# Tuning an antibody Fv against a TY-Chap domain protein

The starting design was an antibody Fv modelled against a TY-Chap N-terminal domain-containing protein from Micrococcales.

Target: MTDPWGATRVELERRLRSLLTGQALVLSEPDSEASASPRGFFARRGRRPVPVRYVQFLRLEDALVVECVSDAYWPSMATEQKAELVAAGWHEPNTLREYPTENLVRSFDLEAAPDAAVAAVRALITLGCDPGSRWTWAEIVD

Starting Fv: VH: QVQLVQSGAELKKPGASVKLSCKASGYTFTIFQASWVKQATGQGLEWIGEIDLLIGEIYYNEKFKGRATLTADKSTSTAYMELRSLRSEDSAVYFCARQTRSDAMDIWGTGTTVTVSS VL: DIQMTQSPSSLSASVGDRVTITCKASDHIYNFLAWYQQKPGQAPRLLISGAKILHTGVPSRFSGSGTGKDYTLTISSLQPEDFATYYCQQDFDDTLTFGGGTKVEIK

Backbone model:
């Protein structure tokens, strides 16, 4: 059986390894309305976002922080999906003291880019995402 | 401890400028937005603008664009707001706040009172 | 700009009452809404963000609901320390706007 998320996971790992302190990566579904940008690190680009599913990564000095969109910004999320993410180790909104966010969040050691990529892909699977979607990859470099 | 420490009260004459500071501590300054909010005595809250330190962009309320300038010094973790051509209606308390990447103002400074009188 | 219309502008209630404050946006804001509490002489304090996400350290008697243009803050059992002014705020649009505030008076 082929791994339909294998290419995405490998590409995530490659990009995460190249992040420097202060840099970020966003992986999001395509915008279902042509006029809007995905919500996340690009939220304030003067665009009306649509409810989309995404994961985003921020390289800190000593950690790699991963966010998964929550039911605040993707209201179609089922209660069971959120519970599965929490059971998989994602912190509920605003419960990771050093990194408050309205999204679900995990923190990884810098050496653990492969684990962060796996966690992100598993989150997208839990959210019911299609690996064949035209995923948008956005990097924020300083 | 996460906190925002704002500069002290200012007394100014009409036509002058004021530059307020907001020093962040206890968190990584550059991954969050720094926002500025005005509150005149007995009035509501009015957003002035924000600086997004992660992506290097600055957003202004159109009402203040042209008179307000937002800057930051990453090396001292300090955000600044300069307001020029002061008028009596600029007398207010000015708050800075950390706006998280998920758009909440979760940490606020205690405010700086600016009084503009002739 | 998206206008936020908050109601009521003030209310009086007894300790233990259920209090409901509403906020209506002039356009859809897709849950990009926060609720703040402000006591006299203090900075605002975040209560709820993302329309319904309770901020860390906020008592569970506070809750948020709503979608689209219509949002509600509920205090299930009012306490003496809840005397304050409450503001909603949207951050969906390019210009962030606050509601006009609701002053909650005890008794």
């Amino acid at each position: 059986m082929t791994d339909p998320w294998g290419a995405t996971r490998v590409e995530l790992e490659r990009r995460l390894r190249s992040l420097l302190t202060g840099q970020a990566l966003v992986l999001s579904e395509p915008d279902s309305e042509a006029s809007a940008s995905p919500r996340g690190f690009f939220a304030r680009r003067g665009r009306r976002p649509v409810p989309v599913r995404y994961v985003q990564f921020l390289r800190l000095e000593d950690a790699l922080v991963v966010e998964c969109v929550s039911d605040a910004y993707w209201p179609s999320m089922a209660t069971e999906q959120k519970a599965e993410l929490v059971a998989a180790g994602w912190h509920e909104p605003n419960t990771l003291r050093e990194y408050p966010t309205e999204n679900l969040v995990r923190s990884f050691d810098l050496e653990a880019a492969p684990d962060a990529a796996v966690a992100a892909v598993r989150a997208l699977i839990t959210l019911g995402c299609d690996p064949g979607s035209r995923w948008t990859w956005a990097e924020i470099v300083d | 401890q996460v906190q925002l420490v704002q500069s002290g009260a200012e007394l100014k004459k009409p036509g002058a400028s004021v530059k307020l500071s907001c020093k962040a501590s206890g968190y990584t300054f550059t991954i969050f937005q720094a926002s500025w909010v005005k509150q005149a005595t007995g009035q509501g809250l009015e957003w002035i603008g924000e600086i997004d330190l992660l992506i290097g962009e600055i957003y202004y309320n159109e009402k203040f664009k042209g008179r307000a300038t937002l800057t930051a010094d990453k090396s001292t973790s300090t955000a600044y707001m300069e307001l020029r051509s002061l008028r009596s209606e600029d007398s207010a308390v000015y708050f800075c706040a950390r706006q998280t990447r998920s758009d909440a103002m979760d940490i606020w400074g205690t405010g700086t009172t600016v009084t503009v009188s002739s | 700009d998206i206008q936020m219309t908050q109601s009521p502008s003030s209310l009086s209630a007894s300790v233990g009452d259920r209090v409901t404050i509403t906020c209506k946006a002039s356009d859809h804001i897709y849950n990009f809404l926060a609720w703040y509490q402000q006591k006299p002489g203090q900075a605002p304090r975040l209560l709820i963000s993302g329309a319904k996400i309770l901020h860390t350290g906020v008592p569970s008697r506070f809750s948020g609901s709503g979608t689209g243009k219509d949002y509600t803050l509920t205090i299930s059992s009012l306490q003496p320390e809840d005397f304050a002014t409450y503001y909603c705020q949207q951050d969906f649009d390019d210009t962030l706007t606050f509601g006009g505030g609701t002053k909650v008076e005890i008794k």

All structures and binding changes here were predicted by computer, with nothing measured at the bench. H: and L: mark the binder's heavy and light chains, unprefixed residues are the target's, and numbering runs sequentially along each chain.

The Fv sat against the target's arginine-rich loop, Arg39 to Pro51, meeting its charges with H:Glu50, H:Glu57 and H:Asp103 and its far end with light-chain aromatics. Heavy-chain aliphatic residues covered Leu58, Leu60 and Ile140, while CDR-H3 and the CDR-L2 region converged around Tyr73 and Glu102.

## Round 1: H:R101E

With H:R101E, the Fv was expected to be a much weaker binder than the starting baseline. The CDR-H3 arginine had rested against target Phe41, and the variant could not be placed reliably. Glutamate is shorter and cannot offer a ring a cation, which may have mattered.

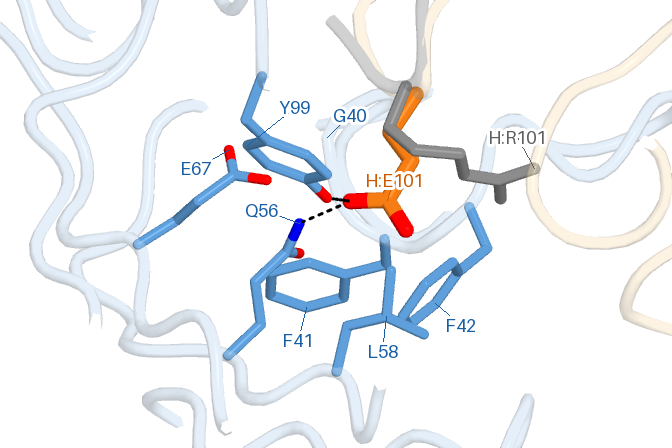
H:R101E near target Phe41, Phe42 and Glu67, with the old side chain gray, the new one orange and target residues blue. In every panel, a dashed line is a polar contact in that particular model; only those that persist from model to model count as bonds in the text.

## Round 2: H:Q33G/L:D91W

The pair H:Q33G/L:D91W gave a predicted stronger binder and became the baseline. In CDR-H1, glutamine had only grazed Arg44, and glycine made no consistent contact. In CDR-L3, the backbone hydrogen bond from position 91 switched from Arg39 to Arg48. H:Leu54 and H:Arg101 also left Phe41, suggesting that the target loop had resettled. Neither substitution could be credited alone.

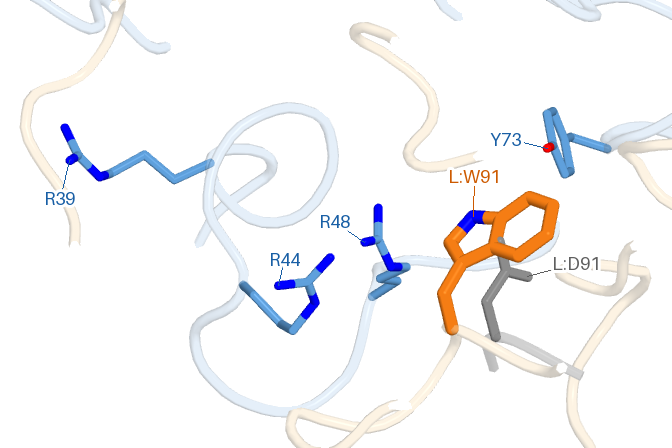
L:D91W with target Arg39, Arg44, Arg48 and Tyr73.

## Round 3: H:I31P

A weaker binder was expected from H:I31P, which was dropped. The CDR-H1 isoleucine had lain against Leu60, whereas proline merely brushed Leu58 and Leu60. Its ring probably lacked the reach to cover this hydrophobic patch.

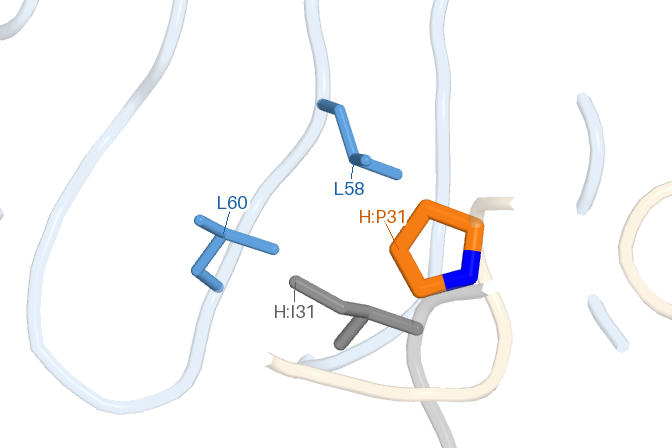
H:I31P beside target Leu58 and Leu60.

## Round 4: L:F32L

L:F32L was predicted to make a weaker binder than the baseline. The CDR-L1 phenylalanine had spanned Arg48, Val50 and Tyr73, but leucine kept only Tyr73, and hydrogen bonds to Ala72 and Asn94 disappeared elsewhere. Despite some new heavy-chain packing, a broad ring seemed better suited to bridging the two target loops.

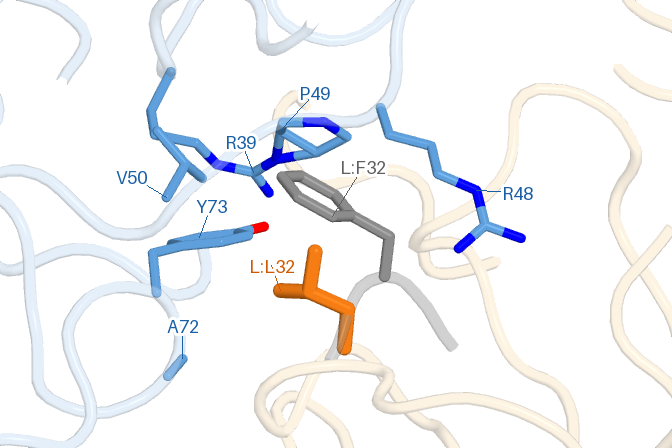
L:F32L among target Arg48, Pro49, Val50 and Tyr73.

## Round 5: H:A104I/L:G50S

Together, H:A104I/L:G50S were expected to yield a far weaker binder and were discarded. Both original residues had scarcely reached the target. Now the CDR-H3 isoleucine pressed on Glu102 and the CDR-L2 serine on Ala72, while H:Ser102 rearranged its hydrogen bonds and L:Asn31 lost its bond to Ala72. Crowding was plausible, though either substitution could have caused it.

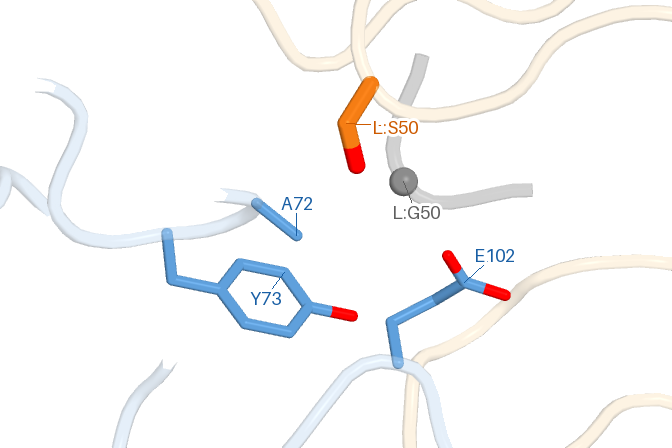
L:G50S with target Ala72, Tyr73 and Glu102.

## Round 6: L:S49Y

The prediction for L:S49Y was a much weaker binder, so serine stayed. This framework residue had nestled against Glu102 and hydrogen-bonded to it. Tyrosine produced no trustworthy binding arrangement, perhaps because its ring could not fit where a small hydroxyl had.

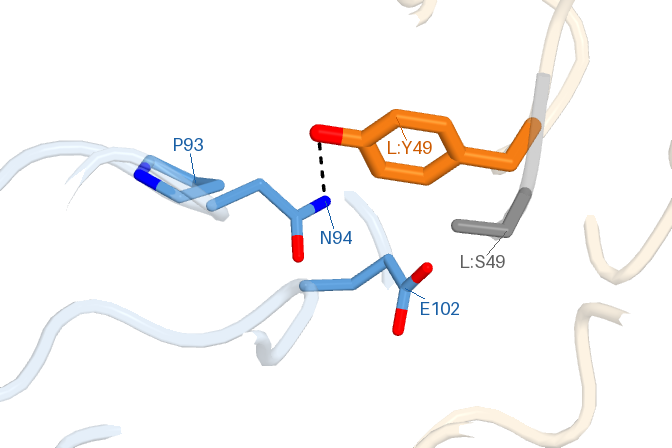
L:S49Y near target Pro93, Asn94 and Glu102.

## Round 7: H:F32M

H:F32M left the Fv a far weaker predicted binder and was set aside. The CDR-H1 phenylalanine had leaned on Pro100, and with methionine the complex became uncertain. Aromatic faces pair well with proline rings, an interaction that a flexible chain presumably could not reproduce.

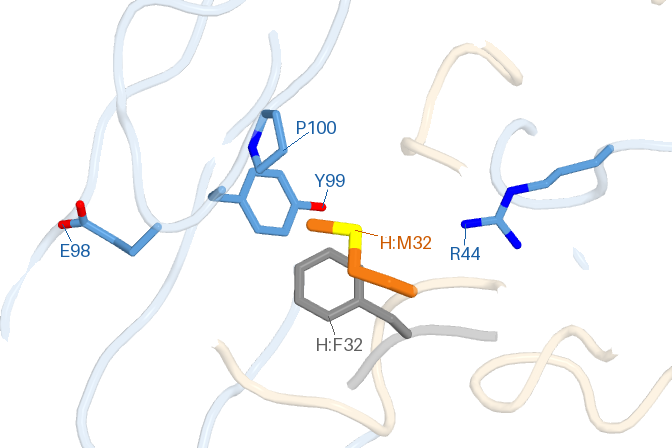
H:F32M with target Glu98, Tyr99 and Pro100.

## Round 8: H:R98S

A much weaker binder was also expected with H:R98S, and the baseline held. This arginine at the base of CDR-H3 had only skimmed Pro100, and the variant had no dependable placement. Target contacts did not explain so large a loss, although the arginine may have supported the loop's shape.

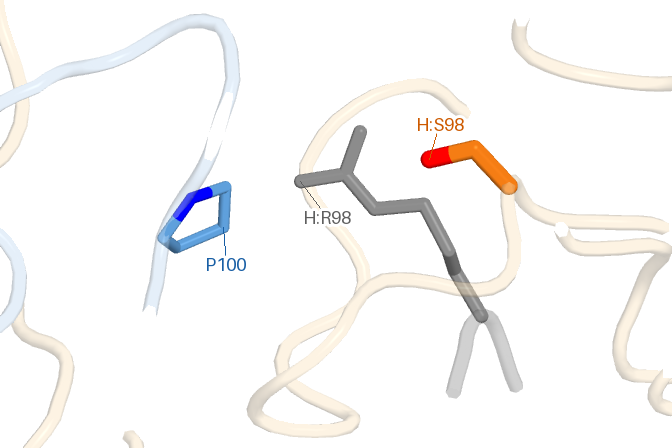
H:R98S beside target Pro100.

## Round 9: L:F32Y

L:F32Y was expected to give a stronger binder and was carried forward. Tyrosine preserved the packing against Arg48 and Tyr73, exchanged Val50 for Pro49, and hydrogen-bonded to the Pro49 backbone. Nearby, L:Tyr30 gained contact with Pro51, and L:Phe92 formed a backbone-to-backbone bond with Arg48. Given the leucine result, the likely advantage was keeping the ring while adding a polar anchor.

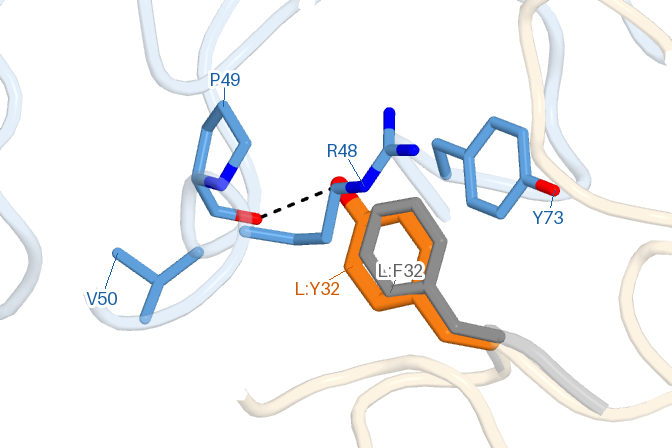
L:F32Y among target Arg48, Pro49, Val50 and Tyr73.

## Round 10: L:W91L

With L:W91L came a predicted stronger binder and a new baseline. Tryptophan had lain against Arg48, whereas leucine bonded to it through the backbone. H:Ile31 gained Leu58 and Tyr99 and H:Leu54 gained Phe42, though several contacts with Ala43 and Arg44 went. A smaller hydrophobic residue may have let the target settle better against the heavy chain.

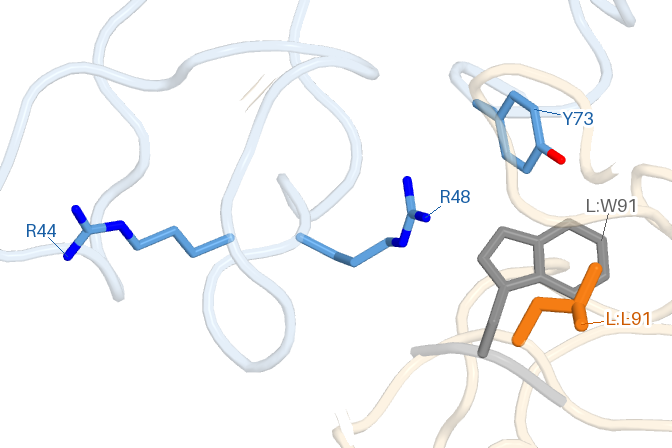
L:W91L with target Arg44, Arg48 and Tyr73.

## Round 11: H:F32I/L:D94E

The combination H:F32I/L:D94E was expected to be a weaker binder and was not kept. Isoleucine still touched Pro100, while CDR-L3 position 94 traded a hydrogen bond to the Gly46 backbone for one from its own backbone to Arg44. H:Arg101 also lost its bond to Phe41. A cost for removing the aromatic ring would fit the methionine result, but the two effects were not separated.

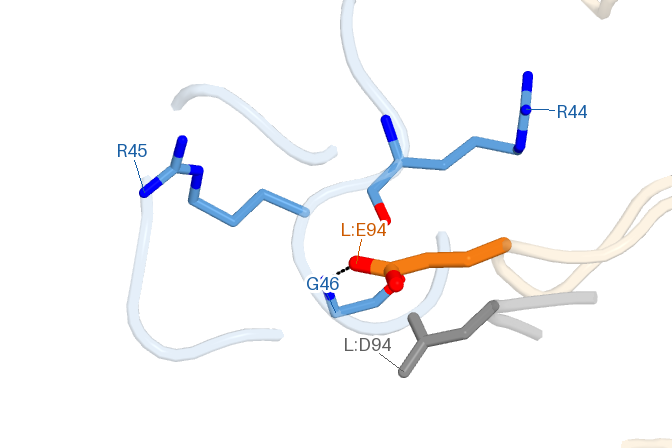
L:D94E beside target Arg44, Arg45 and Gly46.

## Round 12: L:N31S

Predicted binding was essentially unchanged by L:N31S, and the baseline stood. The CDR-L1 asparagine had hydrogen-bonded to the Ala72 backbone, while serine made only glancing contact with Ala72 and Tyr73. That bond appeared dispensable.

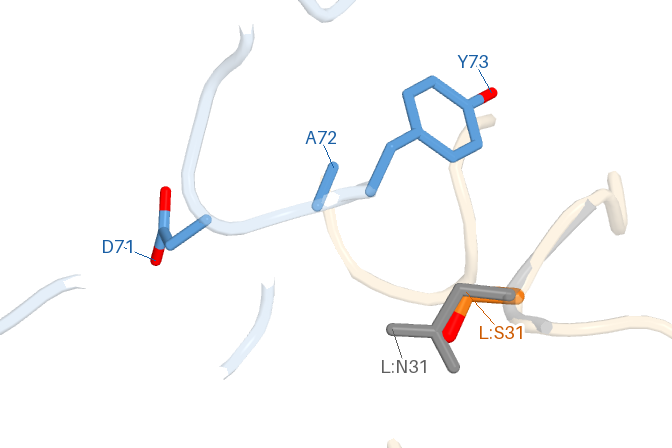
L:N31S near target Asp71, Ala72 and Tyr73.

## Round 13: H:R101Y

H:R101Y produced a weaker expected binder, so arginine remained. In this baseline it touched Phe41 and Phe42 and bonded to the Phe41 backbone. Tyrosine instead contacted Phe42, Leu58 and Tyr99, with a backbone bond to Arg48, while H:Ile31 lost Leu58, Leu60 and Tyr99. The ring seemed to gain its packing at the isoleucine's expense.

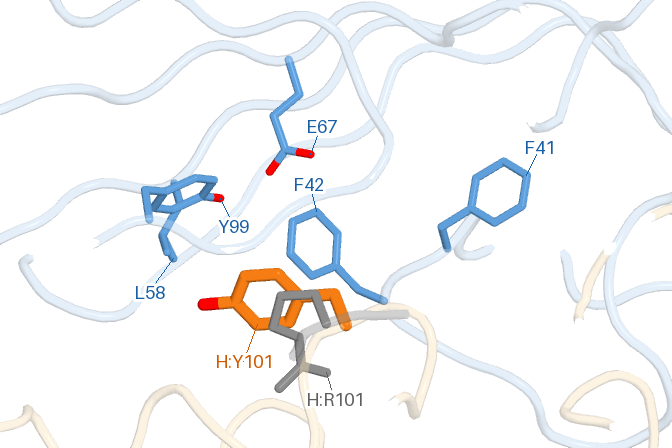
H:R101Y among target Phe41, Phe42, Leu58 and Tyr99.

## Round 14: H:E50Y

The H:E50Y variant was expected to be a comparable binder and was not adopted. The CDR-H2 glutamate's salt bridge to Arg45 vanished, and tyrosine found no lasting partner. New contacts from H:Arg101 to Arg48 and L:Tyr32 to Pro49 may have compensated.

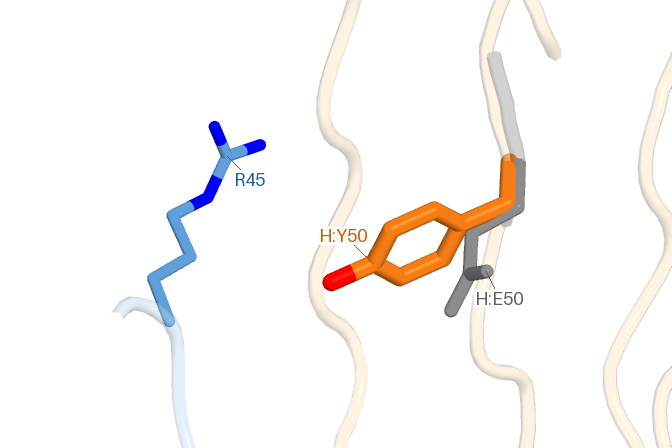
H:E50Y beside target Arg45.

## Round 15: H:D103G/L:D94E

Neither a stronger nor a weaker binder was predicted for H:D103G/L:D94E, leaving the baseline in place. Glycine gave up CDR-H3 salt bridges to Arg45 and Arg48, and glutamate replaced the Gly46 bond with packing against Arg45. H:Ser102 gained a backbone bond to Arg48. Either the lost interactions contributed little or the new ones offset them.

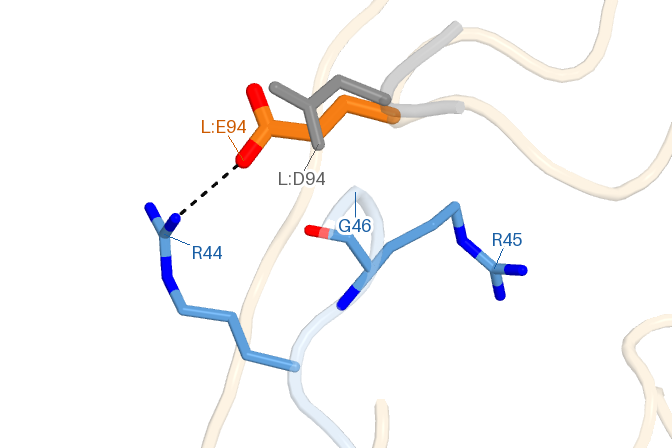
L:D94E with target Arg44, Arg45 and Gly46.

## Round 16: L:H55Q

L:H55Q was expected to bind about as well as the baseline and was not retained. The CDR-L2 histidine had lightly touched Asn94 and Pro100, and glutamine grazed only Asn94, consistent with a peripheral position.

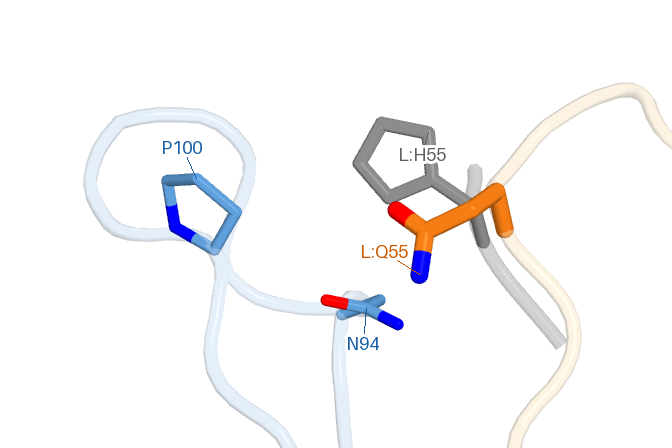
L:H55Q near target Asn94 and Pro100.

## The final design and what the target wants

The best design came from round 10. It carried H:Q33G/L:F32Y/L:D91L relative to the start and was expected to be a much stronger binder.

Final Fv: VH: QVQLVQSGAELKKPGASVKLSCKASGYTFTIFGASWVKQATGQGLEWIGEIDLLIGEIYYNEKFKGRATLTADKSTSTAYMELRSLRSEDSAVYFCARQTRSDAMDIWGTGTTVTVSS VL: DIQMTQSPSSLSASVGDRVTITCKASDHIYNYLAWYQQKPGQAPRLLISGAKILHTGVPSRFSGSGTGKDYTLTISSLQPEDFATYYCQQLFDDTLTFGGGTKVEIK

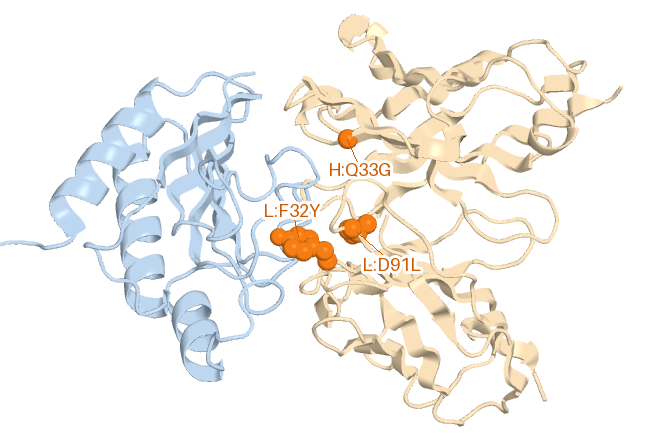
The final complex, with the target pale blue, the binder pale orange and side chains differing from the start as orange spheres.

The predictions favored tyrosine at L:32 to bridge Arg48 and Tyr73 and bond to the Pro49 backbone, with leucine preferred over tryptophan at L:91. On the heavy chain, they favored isoleucine at H:31 over the leucine patch, phenylalanine at H:32 against Pro100, arginine at H:101 beside Phe41 and Phe42, and arginine at H:98 despite its slight contact.

Around Glu102 and Ala72, they preferred small residues, especially serine at L:49. Individual salt bridges to the arginine-rich loop appeared more negotiable than close fit. The changes to avoid, by these predictions, were adding bulk near Glu102, removing the ring at either chain's position 32, putting proline at H:31, and replacing either CDR-H3 arginine.